# Mutating a minibinder against a NUDIX hydrolase

The target was a NUDIX hydrolase from the Patescibacteria group.

Target sequence: MRLPIRAAGITLKENQVLLLWRNNHGREYCVFPGGGVEEGETKEEAVVRELMEETSITIQVKKLLYELTYLKNNQYHSQQCFYLCLFVSGKPRLGDFNEKKTMNGGKNLYKPMWVPTDGILKQRIYPTEIKQWLAQDIPNNFINTPRLETLHLENLRND

Starting binder: QDLFDFFLSILDADNREEFIRYFERFVERALEHGVLSEDQFDEFMDFAERARNDPGYFRKYAYDFLQRLFDLI

Here is the predicted structure of the unmutated complex.
Amino acid sequence: MRLPIRAAGITLKENQVLLLWRNNHGREYCVFPGGGVEEGETKEEAVVRELMEETSITIQVKKLLYELTYLKNNQYHSQQCFYLCLFVSGKPRLGDFNEKKTMNGGKNLYKPMWVPTDGILKQRIYPTEIKQWLAQDIPNNFINTPRLETLHLENLRND
Amino acid sequence: QDLFDFFLSILDADNREEFIRYFERFVERALEHGVLSEDQFDEFMDFAERARNDPGYFRKYAYDFLQRLFDLI
């Protein structure tokens, strides 16, 4: 059995960051392009693959920036890893996957987009922890990375 | 388990609107912290939207989706 790890790319180009915009029944938000690490694949290989699949761009993975580890009952549940990426080539668009199909005529929409880095705090970008860290680290050239945090799922159940 | 019991009490009272409101907020919090994948978020929110518009669907599936959510998180 494989433990769930999601690997995502934070791709910067010309003071913009590449995000995946989504709309679910009128709920708009952005995430960093990425997906599950497959068996036999490194986290970095998953980032390269997912960026091509979701956005049709070629990137070079530079380094790990952020890691969120989720625990349930003090046991490993899942993890997200975020890598700084260099844009190499391509035009962001939906890849070969059918991520843009919706059940009700477009209610669940997806698209890649470049968002100005000085505007990221104004956008709904998830995970929120990563948005906050990114806003701090861009001006300081990521000198305080990698940043690691452990989150207990039980805390989501409070409030 | 207290939150699960809270949802069950609302479901037992047949308060569909309140159930959906709290369910959506919990699912949104999970997405905000990266706990849910986008596909998982979509699945739970598709349930919520359909349940809002269809009381029969709500009564049939609400417990199942609640249990699936709490098994996942």

All structures and binding effects here were computed rather than measured, and may be mistaken.

## 1. Binder positions 32, 33 and 34

The first round put glutamine in place of Glu32, lysine in place of His33 and serine in place of Gly34, giving a far poorer predicted binder. At the end of the binder's second helix and in the following loop, the original residues had hydrogen-bonded to the target's Thr128, Glu129, Tyr70 and Gln80. The mutant could not be placed reliably, and no single mutation could be blamed. The starting design was kept.

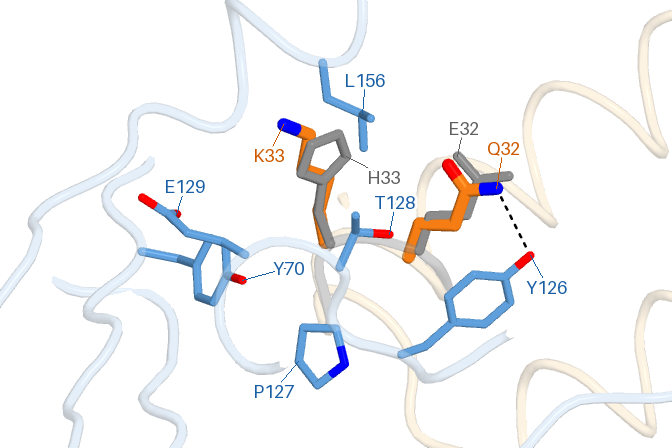
Lysine in place of His33 and glutamine in place of Glu32 near Tyr70, Thr128 and Glu129, with old side chains gray, new ones orange and target residues blue. Only one of the repeated predictions is pictured each time, with dashes for its possible hydrogen bonds; only those that persist from model to model count as bonds in the text.

## 2. Binder position 49

Glutamine in place of Glu49 left predicted affinity about the same. Both residues, on the third helix, rested against the target's His25, and glutamine added a hydrogen bond to it. The negative charge seemed dispensable, but the mutation was not adopted.

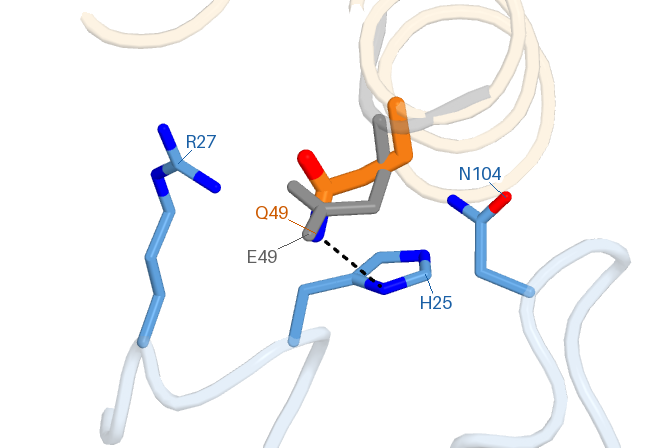
Glutamine in place of Glu49, with the target's His25, Arg27 and Asn104.

## 3. Binder position 32

Leucine in place of Glu32 was computed to be highly unfavorable and was dropped. Glutamate had lain against the target's Tyr126 while its backbone hydrogen-bonded to Thr128; with leucine, no dependable binding arrangement emerged. Leucine has the same backbone groups, so those bonds alone did not explain the loss. A branched, nonpolar side chain may have suited the site poorly.

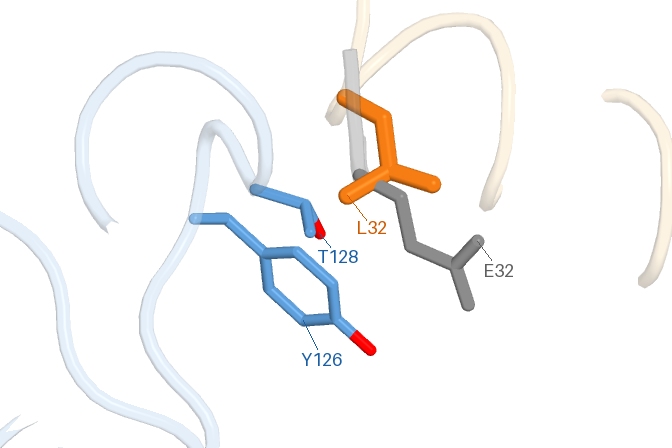
Leucine in place of Glu32, beside the target's Tyr126 and Thr128.

## 4. Binder positions 1, 24 and 38

With methionine in place of Gln1, aspartate in place of Glu24 and aspartate in place of Glu38, predicted affinity was higher. This became the best design so far.

Gln1 had only grazed the target's Arg157, and methionine found no lasting contact. Asp24 preserved a salt bridge to the target's Arg27. More changed at position 38, on the third helix: glutamate had paired with the target's Arg6 and touched Arg22 and Val31, whereas the shorter aspartate paired with Arg22 and hydrogen-bonded to Tyr29 and Tyr110. That rearrangement may have helped, though the mutations were not separated.

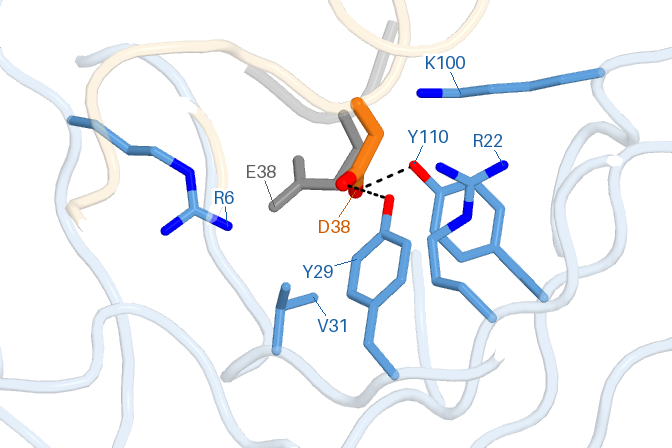
Aspartate in place of Glu38, among the target's Arg6, Arg22, Tyr29 and Tyr110.

## 5. Binder position 45

Serine in place of Met45 was computed to be roughly neutral and was not kept. On the third helix, methionine's contact with the target's Arg27 gave way to a hydrogen bond from serine to the target's Asn24. A small polar residue apparently served as well as a long nonpolar one.

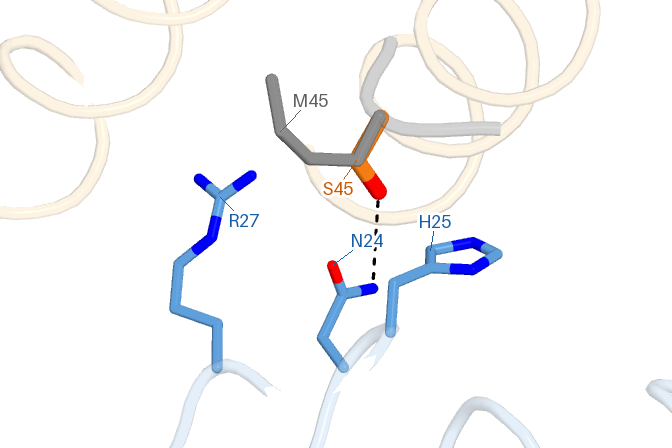
Serine in place of Met45, near the target's Asn24, His25 and Arg27.

## 6. Binder positions 32, 38 and 52

Asparagine in place of Glu32, isoleucine in place of Asp38 and aspartate in place of Arg52 made a design far inferior by the score, and it was discarded.

Asn32 still reached the target's Tyr126 and Thr128, but neighboring His33 lost its hydrogen bond to the target's Glu129. Ile38 touched the target's Arg22 and Val31 without aspartate's polar bonds. Asp52 removed a positive charge near the target's Arg27 but found no partner. Any relief from repulsion was apparently outweighed, perhaps by disturbance around position 32 or by isoleucine's bulk.

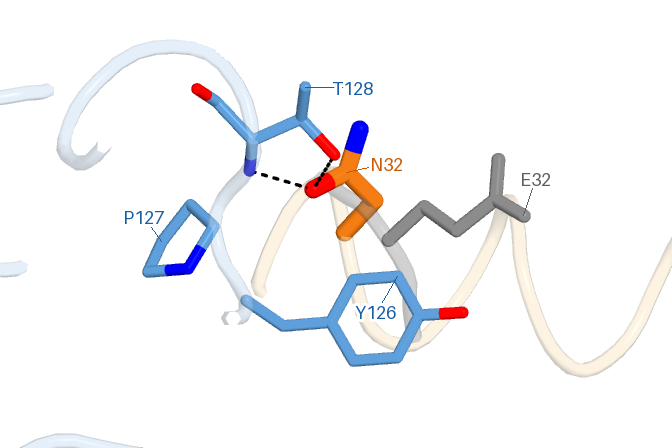
Asparagine in place of Glu32, with the target's Tyr126, Pro127 and Thr128.

## 7. Binder positions 3, 49 and 71

Predicted affinity was lower with phenylalanine in place of Leu3, alanine in place of Glu49 and proline in place of Asp71, so none was retained. Phe3 still met the target's Arg157, and Pro71 kept a backbone hydrogen bond to the target's Lys72, but Ala49 scarcely reached the target's His25. The binder's Arg29 and Phe70 also stopped resting on the target's Leu156 and Arg157, respectively. Proline, which lacks a backbone NH, may have strained the last helix, but its effect was not isolated.

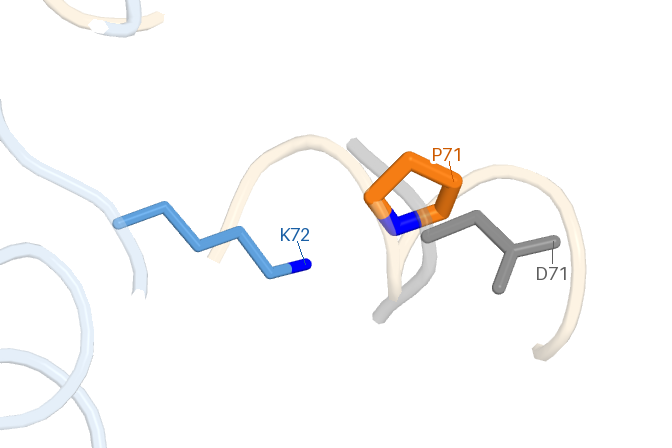
Proline in place of Asp71, beside the target's Lys72.

## 8. Binder positions 24, 28 and 31

This round tried asparagine in place of Asp24, aspartate in place of Glu28 and phenylalanine in place of Leu31, all on the second helix. Predicted affinity was much lower, and the design was set aside. Neutral Asn24 lost the binder's salt bridge from that position to the target's Arg27, while Asp28 kept its own. Phe31 met the target's Tyr29 and Tyr126, as leucine had. The missing charge and crowding by the larger ring were both plausible causes.

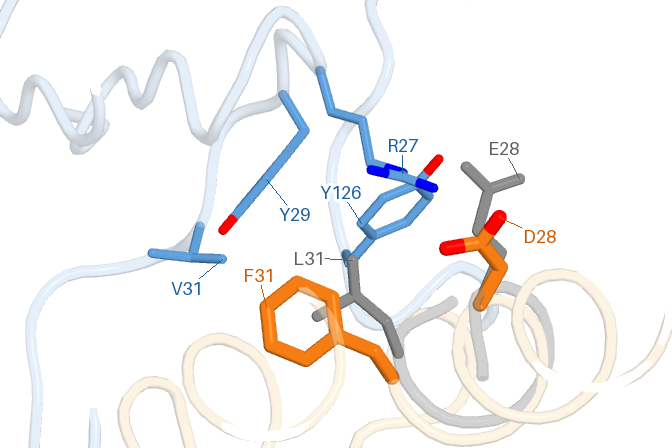
Phenylalanine in place of Leu31 and aspartate in place of Glu28, with the target's Arg27, Tyr29 and Tyr126.

## 9. Binder position 35

Phenylalanine in place of Val35 produced a poorer predicted binder, so valine stayed. This loop residue sat against the target's Tyr70, Leu153 and Leu156, a largely nonpolar patch. The ring kept those partners and also reached Leu151 and His152, but the binder's His33 lost touch with the target's Leu156. Despite its wider reach, the ring probably fitted less well than compact valine.

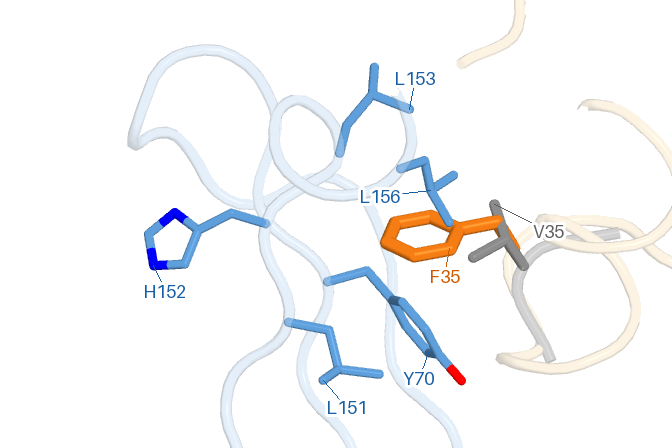
Phenylalanine in place of Val35, among the target's Tyr70, Leu151, Leu153 and Leu156.

## 10. Binder positions 28, 32 and 33

The combination of arginine in place of Glu28, leucine in place of Glu32 and tyrosine in place of His33 was computed to be strongly unfavorable and went no further.

The binder shifted on the target. Arg28 brought a like charge close to the target's Arg27, where glutamate had formed a salt bridge. Leu32 left the target's Tyr126 and Thr128 for Tyr70, Pro127, Glu129 and Leu151. Tyr33 lay against the target's leucines, without histidine's hydrogen bonds. Leucine at position 32 had already been damaging alone, so the other mutations' costs remained uncertain.

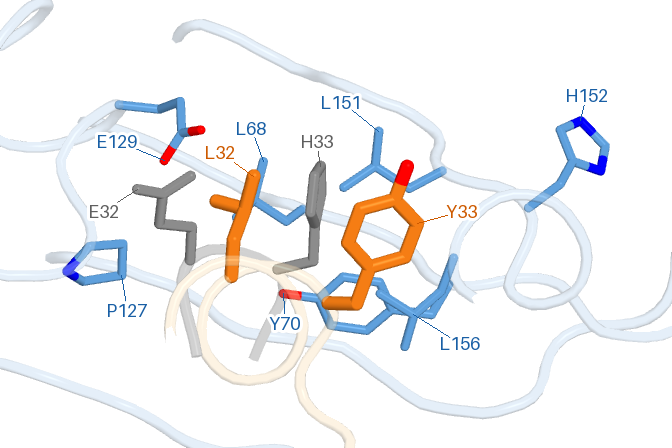
Tyrosine in place of His33 and leucine in place of Glu32 near the target's Tyr70, Glu129 and Leu151, with the old binder overlaid on the new pose.

## 11. Binder positions 29, 39 and 42

Methionine in place of Arg29, glutamate in place of Asp39 and asparagine in place of Asp42 hardly changed predicted affinity and were not carried forward. Met29 traded a hydrogen bond to the backbone of the target's Leu156 for contact with Arg157 and Asn158. Positions 39 and 42 lost salt bridges to the target's Lys100 and Arg22, respectively, though the new asparagine still hydrogen-bonded to the target's Asn24. Either those bridges contributed little, or new contacts near the binder's N-terminus compensated.

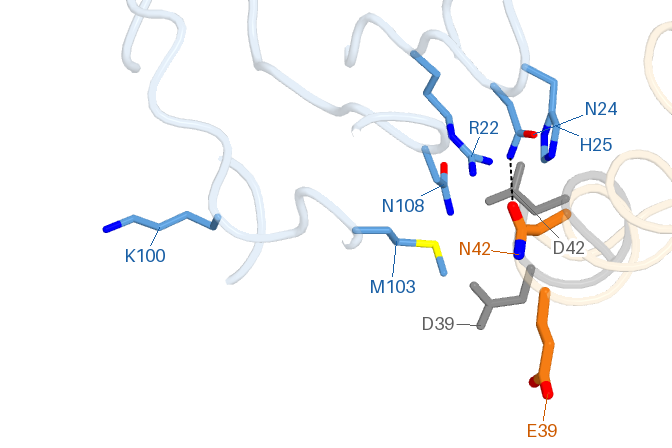
Asparagine in place of Asp42 and glutamate in place of Asp39, near the target's Arg22, Asn24 and Lys100.

## 12. Binder positions 32, 49 and 52

A design with aspartate in place of Glu32, threonine in place of Glu49 and alanine in place of Arg52 was inferior by the score and was not kept. Asp32 stayed against the target's Tyr126 but bonded differently to Thr128. Thr49 still touched the target's His25 and added a hydrogen bond to Arg27, while Ala52 removed the like charge near that arginine. Elsewhere, the binder's Arg29 let go of the target's Leu156. Glutamate's length may have mattered at position 32, although the accompanying mutations left this open.

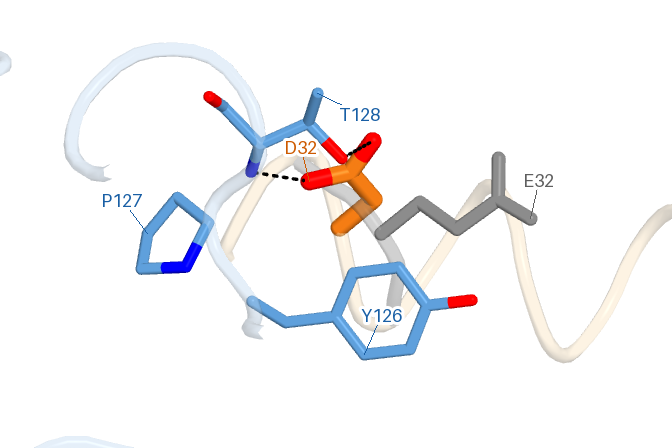
Aspartate in place of Glu32, beside the target's Tyr126, Pro127 and Thr128.

## 13. Binder positions 28, 32 and 50

Next came aspartate in place of Glu28, tyrosine in place of Glu32 and glutamate in place of Arg50. The result was a poorer predicted binder, and the best design so far stood. Asp28 maintained the salt bridge to the target's Arg27, and neither residue at position 50 engaged the target steadily. Tyr32 touched the target's Tyr126 and Thr128 but kept only the backbone-to-backbone part of the bonding to Thr128. These modest differences did not clearly explain the decline.

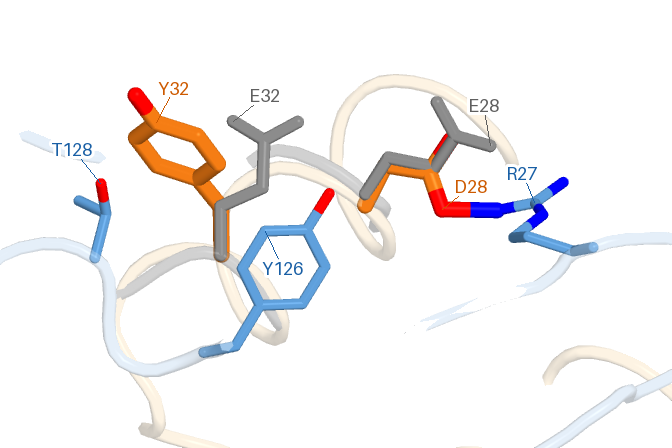
Tyrosine in place of Glu32 and aspartate in place of Glu28, with the target's Arg27, Tyr126 and Thr128.

## 14. Binder position 2

Asparagine in place of Asp2 was about equal by the score and was not adopted. Neither residue, at the binder's N-terminal end, held a persistent contact with the target, which probably explained why the charge mattered so little.

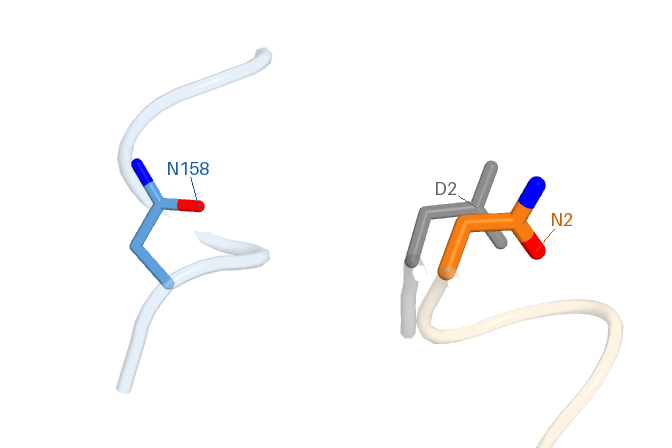
Asparagine in place of Asp2, with the target's Asn158.

## 15. Binder position 38

Alanine in place of Asp38 gave a better predicted binder, which became the best design so far. Aspartate's salt bridge and hydrogen bonds disappeared, leaving a methyl group against the target's Arg22, Tyr29 and Val31. The backbones of the binder's Gly34 and Val35 now hydrogen-bonded to the target's Arg6, and the binder's Asp39 paired with the target's Arg22. Some contacts lapsed, including Gly34's bond to the target's Gln80.

The small side chain may have let the loop settle while avoiding the cost of stripping water from a charged group. A preference for small size was also consistent with the earlier aspartate and isoleucine results.

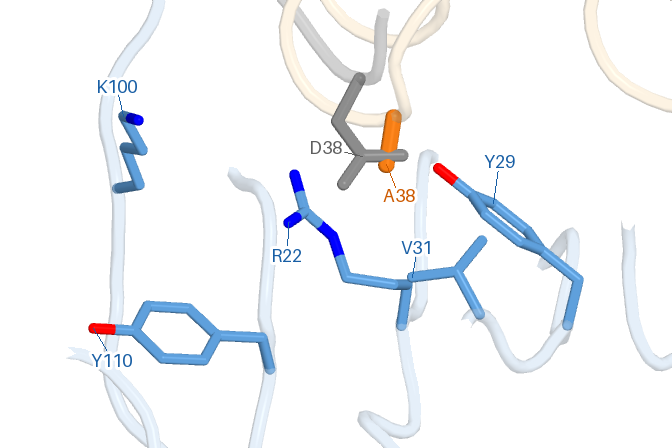
Alanine in place of Asp38, among the target's Arg22, Tyr29, Val31 and Tyr110.

## 16. Binder position 33

With leucine in place of His33, predicted affinity was lower, so histidine stayed. Leucine retained the backbone hydrogen bond to the target's Tyr70 and the contact with Leu156, but its hydrocarbon side chain could not hydrogen-bond to Glu129. The binder's Glu32 also lost a bond to the target's Thr128, and Gly34 switched from the target's Arg6 to Gln80. Histidine's polar ring probably helped hold this stretch in position.

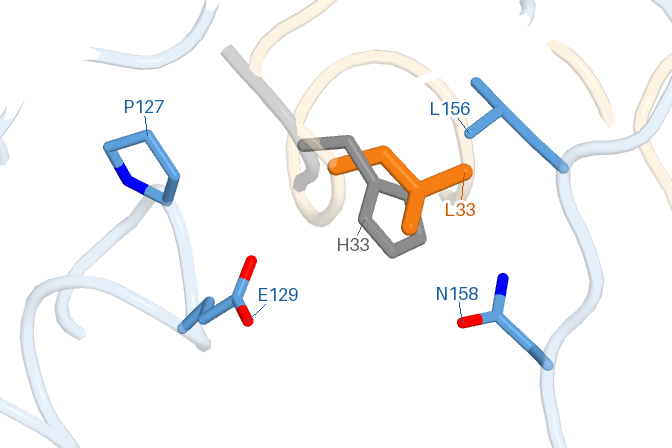
Leucine in place of His33, near the target's Glu129 and Leu156.

## The resulting design

The best design overall came from round 15. It carried methionine in place of Gln1, aspartate in place of Glu24 and alanine in place of Glu38, and was a far better predicted binder than the start, with a confidently modelled interface.

Final binder: MDLFDFFLSILDADNREEFIRYFDRFVERALEHGVLSADQFDEFMDFAERARNDPGYFRKYAYDFLQRLFDLI

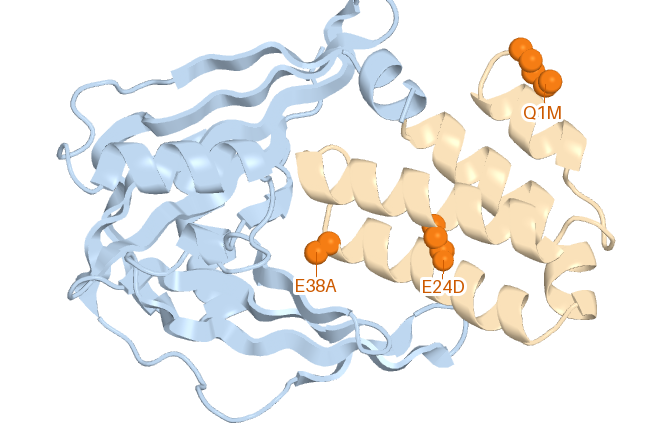
The whole final complex, with the target pale blue, the binder pale orange and side chains that differ from the start as orange spheres.

## What the predictions favored

The interface appeared to rest on binder positions 31 to 35 and 38. The predictions favored glutamate at 32, against the target's Tyr126 and Thr128, and histidine at 33, bonded to the target's Glu129. Every design that altered either was a poorer predicted binder. They also favored compact valine at 35, on the target's Tyr70, Leu153 and Leu156, and small, uncharged alanine at 38, against the target's Arg22, Tyr29 and Val31.

On weaker evidence from combined mutations, they supported leucine at 31, glycine at 34, and acids at 24 and 28 facing the target's Arg27. Binder positions 2, 45 and 49 tolerated the polar replacements tried singly.

The predictions argued against leucine at 32 or 33 and phenylalanine at 35, and more tentatively against bulk at 31 or 38 and a positive charge at 28. A side chain's fit with its surroundings seemed to matter more than how many contacts it made.